Side-chain swaps in a nanobody against a Leviviricetes coat protein

The target is a Leviviricetes coat protein, modelled with this sequence: MFADPQVVTINTVANSMPRVMTGNLTSSYSLADRTLQLNISSQITNAGRVRHTVELVKKKVAADPVTAINDTVQTTYRFIIDREGYGFTVTDVQNDVAGLVAWLSSANVAKLYGTES

The starting nanobody, numbered sequentially along its chain, is: QVKLEESGGGLVQAGGSLRLSCAASGSTSNVVLSGWFRQAPGKEREFVADIIMFDGKTYYADSVKGRFTIYRDNYKNTVYLQMNSLKPEDTAVYYCNALLYPNNKDYWGQGTQVTVSS

Structure prediction before any mutation:
Amino acid sequence: MFADPQVVTINTVANSMPRVMTGNLTSSYSLADRTLQLNISSQITNAGRVRHTVELVKKKVAADPVTAINDTVQTTYRFIIDREGYGFTVTDVQNDVAGLVAWLSSANVAKLYGTES
Amino acid sequence: QVKLEESGGGLVQAGGSLRLSCAASGSTSNVVLSGWFRQAPGKEREFVADIIMFDGKTYYADSVKGRFTIYRDNYKNTVYLQMNSLKPEDTAVYYCNALLYPNNKDYWGQGTQVTVSS
């Protein structure tokens, strides 16, 4: 079971998010001001595949650069592990995830932001 | 999606009380967090109080702890804010908010004015 609260540190600021929902294989955690939310879920298909999803949802107020009107904007960072129910051990998945996380350097994120592929 | 309708705002003297109501309609079973925010002129909107729908836990801004109480009536799909010992600093437009899951969207009411005179 994941802990309550969940803490995500962004640019040296620790964000402690209490649990706001729990269901079958799912939980949601949110800051009181709605600016950061972490969603954790798993789905098991009738064919025995397993999907693990983690979402970080960040919201802020920003001015439209054309109209100058303030609005709430949102970015979602979604990470998915889609696997068979067998074959890949927890250690295999841990190692594979560590590799992908290391690849998501500041430089590669900047290239993604610039729509490079 | 949900529609939120606030009521109960008005003019009250310092030390007085008001109860705000937020009636929700639409996809109300998807609401995971309900709450109240407020905005005074020239200031940013600030958090006041939350209630977590699945277990009823409540959270308050430090400036209102002990004076305000959030609670709900699940049958009426209505969330209330009881505001006691009101101060001029509580003067603001009060907005109710609902956070939905899985769409992760916030829905806001149009706001209700609370004015506390000294």

All structures and outcomes here are computational predictions, and none has been confirmed by experiment.

1. With V32->F + N97->D, the modelled interface deteriorates relative to the starting nanobody, which serves as the first reference. V32 in CDR1 originally rests against target V20 and M21, while N97 in CDR3 hydrogen-bonds to target R34. The mutant cannot be placed reliably, so its contacts are unknown. Phenylalanine may be too bulky here, but either swap could be responsible.

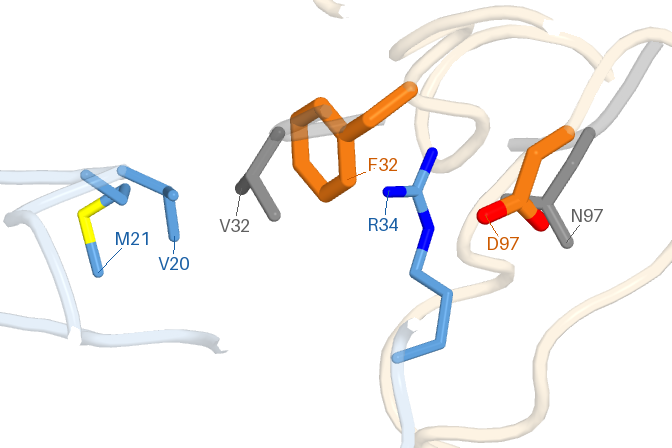
V32->F + N97->D overlaid on the reference pose, with old side chains gray, new ones orange, and target V20, M21 and R34 blue. Here and below, any dashes link polar atoms that lie close in one sampled model; the text goes by what most predictions agree on, which may be fewer bonds.

2. L99->H + Y101->M, both in CDR3, gives a poorer predicted binder. In the reference, L99 lies against target R34, and Y101 meets target M21, S28 and N39 while hydrogen-bonding to T26. Methionine lacks tyrosine's ring and hydroxyl, but without a dependable pose the cause remains open.

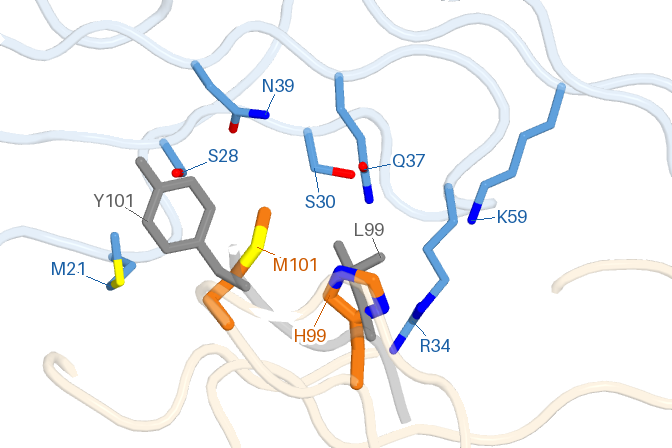
L99->H + Y101->M near target M21, S28, R34 and N39.

3. S34->M + Y101->M improves the modelled interface and becomes the reference. M101 trades the tyrosine's contacts for target V20, S28 and Q37, whereas CDR1 position 34 only grazes target R34 before and after. Binder P102 gains a backbone hydrogen bond to target N39, and framework F47 reaches target D33, although binder F54, N104 and D106 lose some packing. A flexible methionine may let CDR3 settle against the target's strands, though its contribution is not isolated.

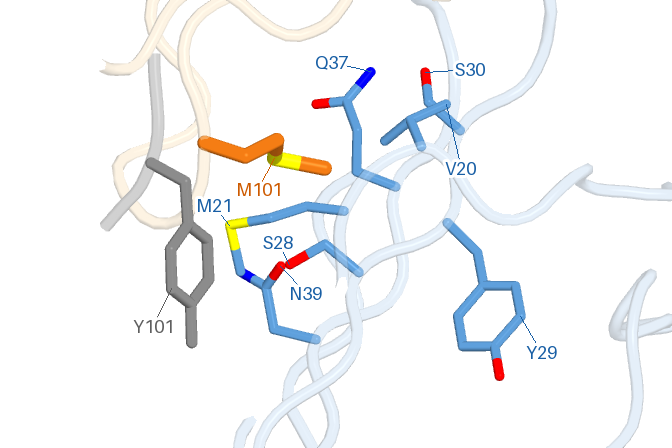
Y101->M among target V20, M21, S28, Q37 and N39.

4. The mutant V32->I + M101->H is a poorer predicted binder. The swaps alter the valine touching target V20 and M21 and the methionine touching target V20, S28 and Q37. No trustworthy pose emerges. Extra bulk at 32 or a rigid polar ring at 101 might fit this partly hydrophobic patch badly.

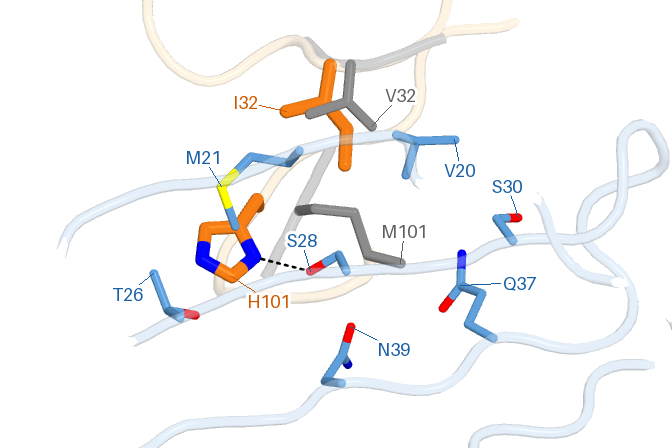
V32->I + M101->H beside target V20, M21, S28 and Q37.

5. The modelled interface deteriorates sharply with L99->N + K105->E. Binder L99 lies against target R34 and Q37, and K105, also in CDR3, only brushes target K59. Glutamate might be expected to attract that lysine, yet the mutant has no reliable placement. Losing leucine's nonpolar surface is one possible cause.

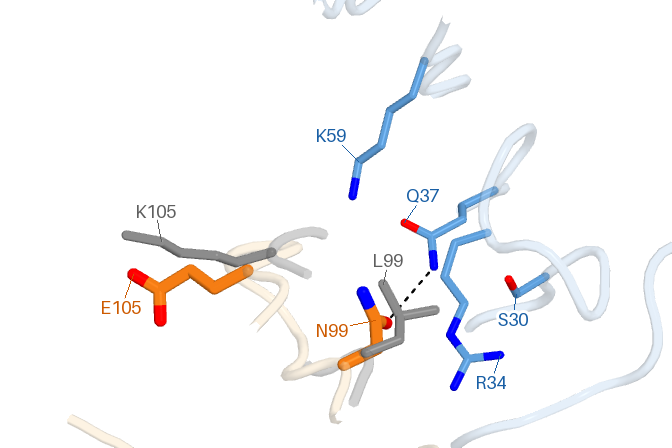
L99->N + K105->E with target S30, R34, Q37 and K59.

6. L33->Y + Y59->W leaves predicted binding essentially unchanged, and the reference stands. In CDR1, Y33 retains leucine's contacts with target V20 and R34, adds S30, L31 and A32, and hydrogen-bonds to the S30 backbone. In CDR2, W59 keeps target P18 and adds A32. Other packing shifts include the loss of binder N97's against target R34. The contacts do not explain why the broader footprint brings no benefit.

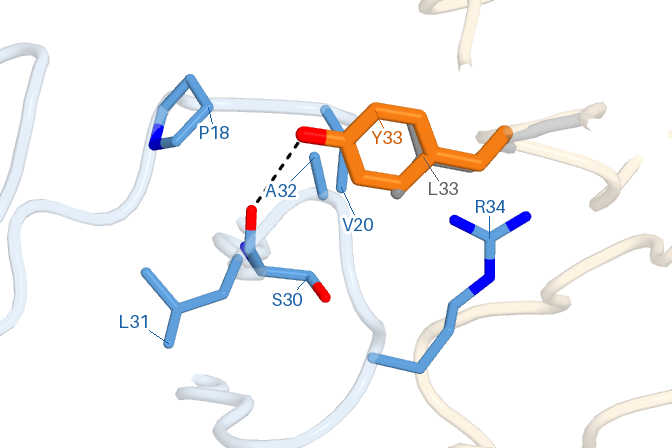
L33->Y near target V20, S30, L31, A32 and R34.

7. L33->M + N104->S yields a better predicted binder, and both swaps are carried forward. M33 touches target V20 and R34, as leucine does. In CDR3, S104 gives up asparagine's hydrogen bonds to target Q37 and N39 but keeps the V57 contact and the backbone hydrogen bond to K59. Meanwhile, binder I52 gains target P18 and binder Y59 gains target A32, suggesting that closer seating of CDR2 outweighs the lost bonds.

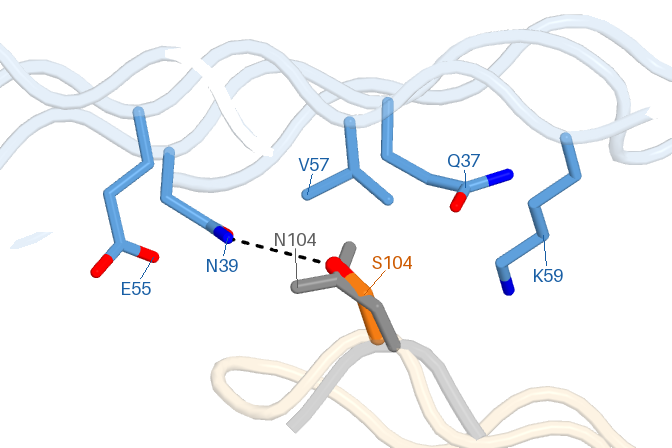
N104->S facing target Q37, N39, V57 and K59.

8. P102->Y + S104->P makes a far poorer predicted binder. In the reference, P102 sits lightly by target M21, S28, N39 and E55, and S104 bonds through the backbone to target K59. The mutant's placement is uncertain. Moving a proline along CDR3 could reshape the loop, and it removes the backbone NH at 104.

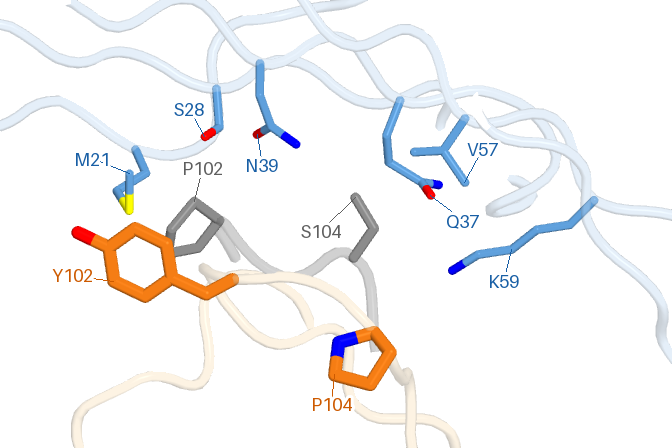
P102->Y + S104->P overlaid on the reference pose, with target M21, N39, V57 and K59.

9. Under F54->Y + S104->G, the modelled interface deteriorates. Y54 in CDR2 adds target R19 to its V20 contact, while G104 keeps the backbone bond to target K59 but loses V57. Binder D55 also comes close to target D4, and binder N97 and L99 lose some packing. Repulsion between the aspartates, or a loop loosened by glycine, could account for the decline.

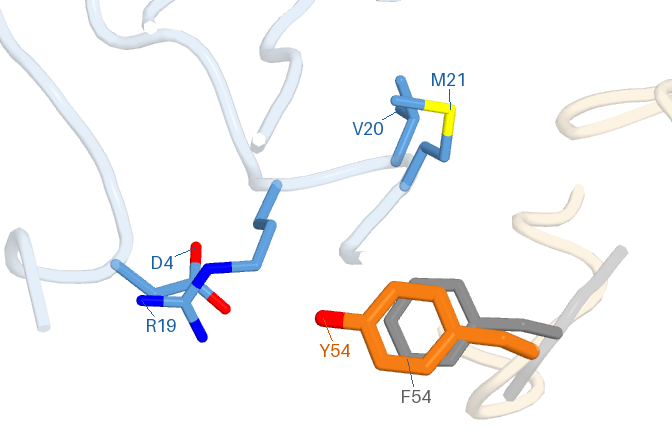
F54->Y beside target D4, R19, V20 and M21.

10. A poorer predicted binder results from S104->P + D106->E. P104 still touches target V57, but the backbone hydrogen bond to K59 disappears. E106 in CDR3 preserves the salt bridge to target K59 and adds packing against R34, while binder L99 loses target Q37. The missing backbone bond is a plausible cause, since proline cannot donate one.

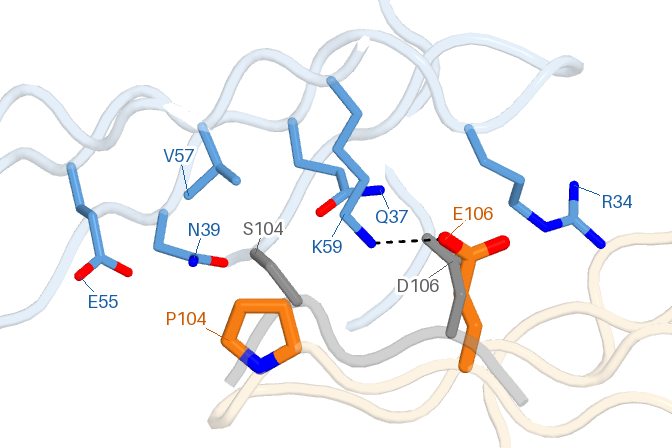
S104->P + D106->E with target R34, Q37, V57 and K59.

11. M33->L + M101->Y restores two starting residues, and the modelled interface deteriorates. L33 keeps target V20 and R34. Y101 retains target S28 and exchanges Q37 for M21, N39 and a hydrogen bond to T26. However, binder I52 and Y59 lose their respective contacts with target P18 and A32, which supports the idea that the methionines together help CDR2 sit closer.

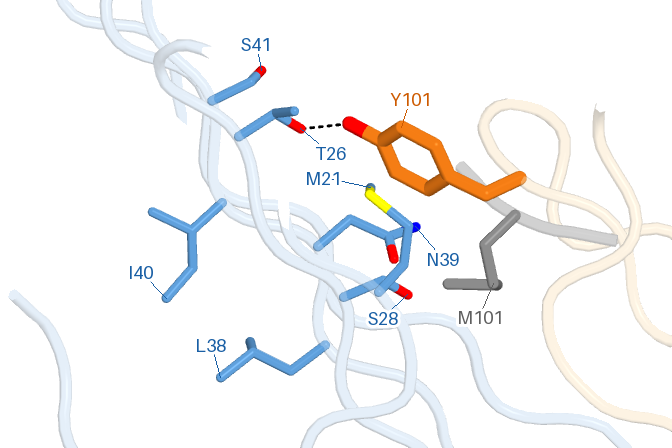
M101->Y among target M21, T26, S28 and N39.

12. N97->L + S104->I is a much poorer predicted binder, with no credible pose. Leucine cannot reproduce N97's side-chain hydrogen bond to target R34, and isoleucine puts a branched hydrocarbon where serine adjoins target V57 and K59. Either loss of polarity could be costly next to these charged groups.

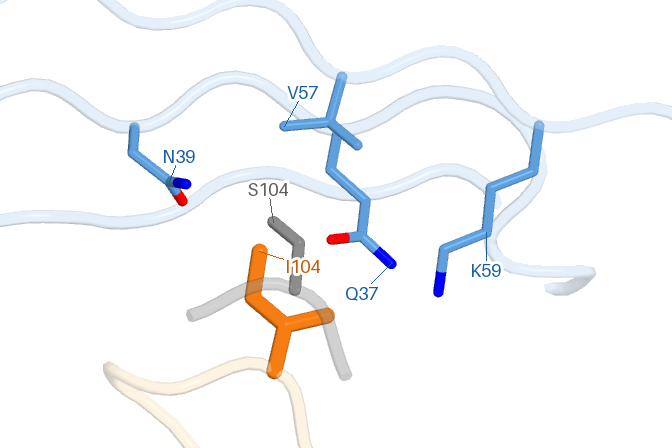
S104->I near target Q37, N39, V57 and K59.

13. With M53->L + L99->H, the modelled interface improves, giving a new reference. Position 53 in CDR2 has no persistent target contact in either form. H99 stays against target R34 but releases Q37, and binder S104 trades its packing against target V57 for new hydrogen bonds to Q37 and K59. Histidine may favor this polar arrangement. H99 and M101 also occur together in mutant 2, so their value apparently depends on the surrounding sequence.

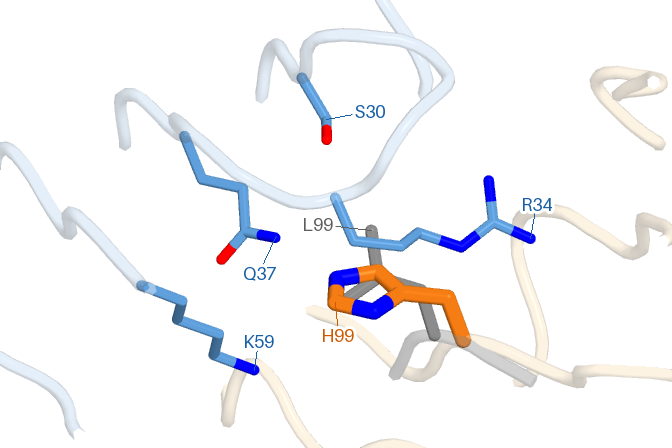
L99->H with target S30, R34, Q37 and K59.

14. N97->T + P102->I causes the modelled interface to deteriorate greatly. In the reference, N97 hydrogen-bonds to target R34, while P102 touches target M21 and makes a backbone hydrogen bond to N39. The new contacts cannot be established, but threonine may fall short of the arginine, or the loop may need proline's rigidity.

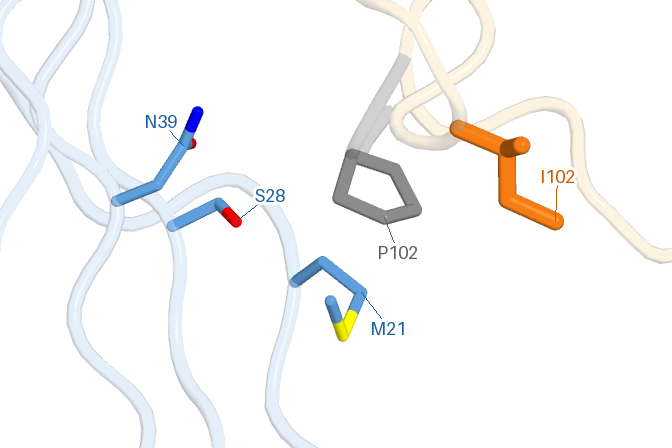
P102->I beside target M21, S28 and N39.

15. The pair G35->D + D106->Q produces a far poorer predicted binder, whose position on the target is unresolved. Glutamine removes the charge behind D106's salt bridges to target R34 and K59. Aspartate adds a charged side chain in CDR1, where G35 scarcely reaches target R34. Lost attraction and crowding are both plausible explanations.

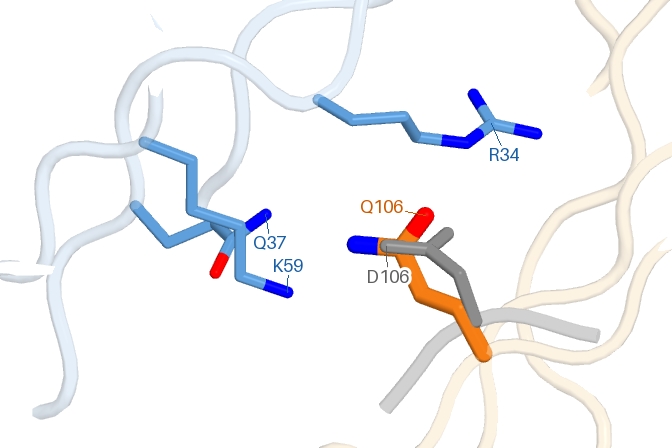
D106->Q overlaid on the reference pose, with target R34, Q37 and K59.

16. For M33->F + S104->Y, the modelled interface deteriorates severely. Reference M33 rests against target V20, S30 and R34, and S104 hydrogen-bonds to target Q37 and K59. Neither ring can be located with confidence. Because position 33 accommodates tyrosine in mutant 6, bulk at 104 is the likelier problem.

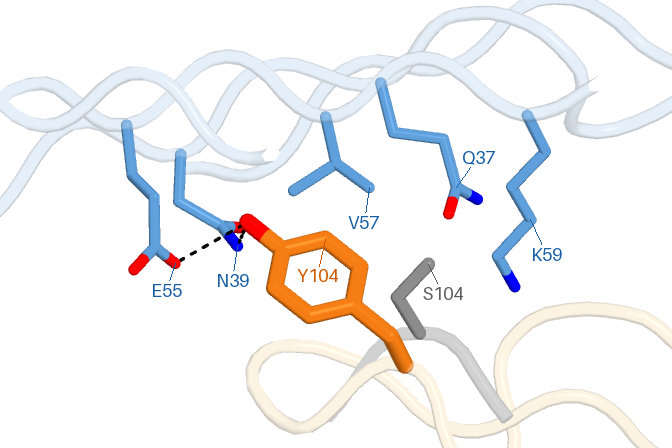
S104->Y facing target Q37, N39, V57 and K59.

17. D55->N + L100->S gives a better predicted binder and is adopted as the reference. Neither original residue touches the target consistently. N55 in CDR2 now just skims target R19, and S100 in CDR3 still lacks a lasting contact, so the contacts explain little. Removing a negative charge may ease repulsion from target D4, which binder D55 approaches in mutant 9.

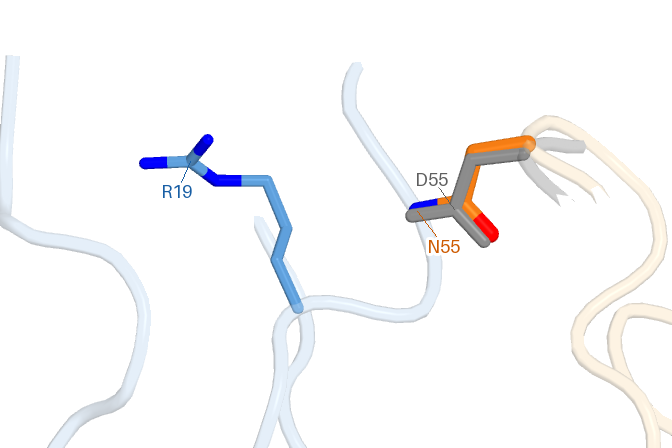
D55->N beside target R19.

18. V32->T + N97->R makes a much poorer predicted binder that cannot be positioned reliably. Threonine introduces a hydroxyl where valine meets hydrophobic target V20 and M21. Arginine replaces a hydrogen-bond partner of target R34 with a long side chain of like charge. Both changes look unfavorable, but their effects cannot be separated.

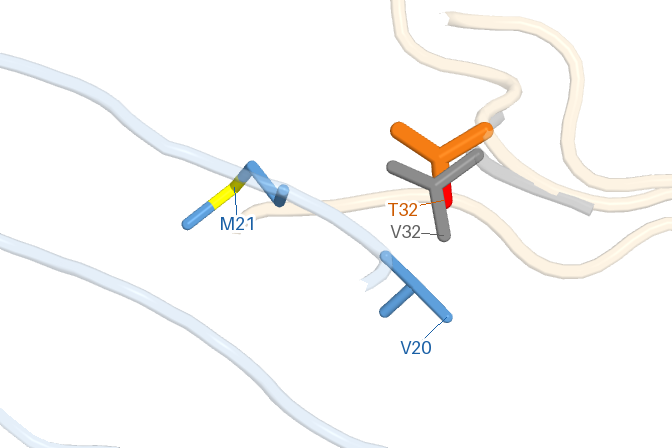
V32->T overlaid on the reference pose, with target V20 and M21.

The best design is mutant 17, a far better predicted binder than the starting nanobody. It carries L33->M + S34->M + M53->L + D55->N + L99->H + L100->S + Y101->M + N104->S, and its interface is modelled with confidence.

Its sequence is: QVKLEESGGGLVQAGGSLRLSCAASGSTSNVVMMGWFRQAPGKEREFVADIILFNGKTYYADSVKGRFTIYRDNYKNTVYLQMNSLKPEDTAVYYCNAHSMPNSKDYWGQGTQVTVSS

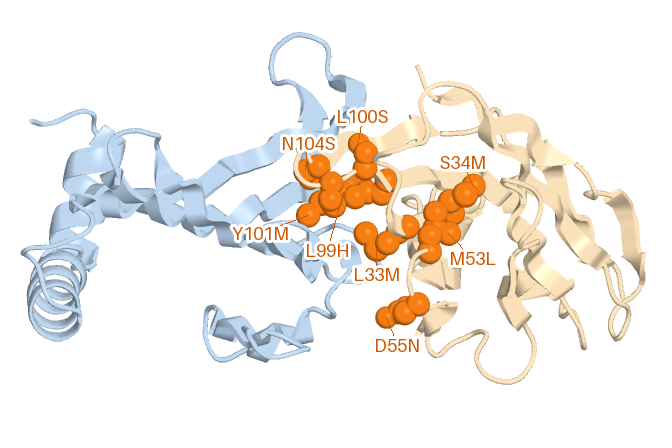
The final complex, with the target pale blue, the binder pale orange, and side chains that differ from the start as orange spheres.

The predictions favor a binder that surrounds target R34, with a salt bridge from D50, a hydrogen bond from N97, and packing from M33, F37 and H99. Nonpolar binder residues V32, M33, I52 and F54 cover target V20 and its neighbours, while the binder's aromatic F47 and Y59 meet target A32. Along the target's strands, the favored CDR3 has a flexible M101 against target S28 and Q37, P102 with a backbone bond to target N39, a small polar S104 bonded to target Q37 and K59, and an acidic D106 paired with target K59.

The predictions disfavor mutants that replace binder V32, N97 or P102, neutralize D106, or put glycine, proline or a bulky hydrophobic residue at 104. Each of these warnings rests on paired swaps, so none isolates a single cause. Larger aromatics at 33 and 59 add contact without predicted gain, suggesting that how the loops sit together matters more than how much surface they cover.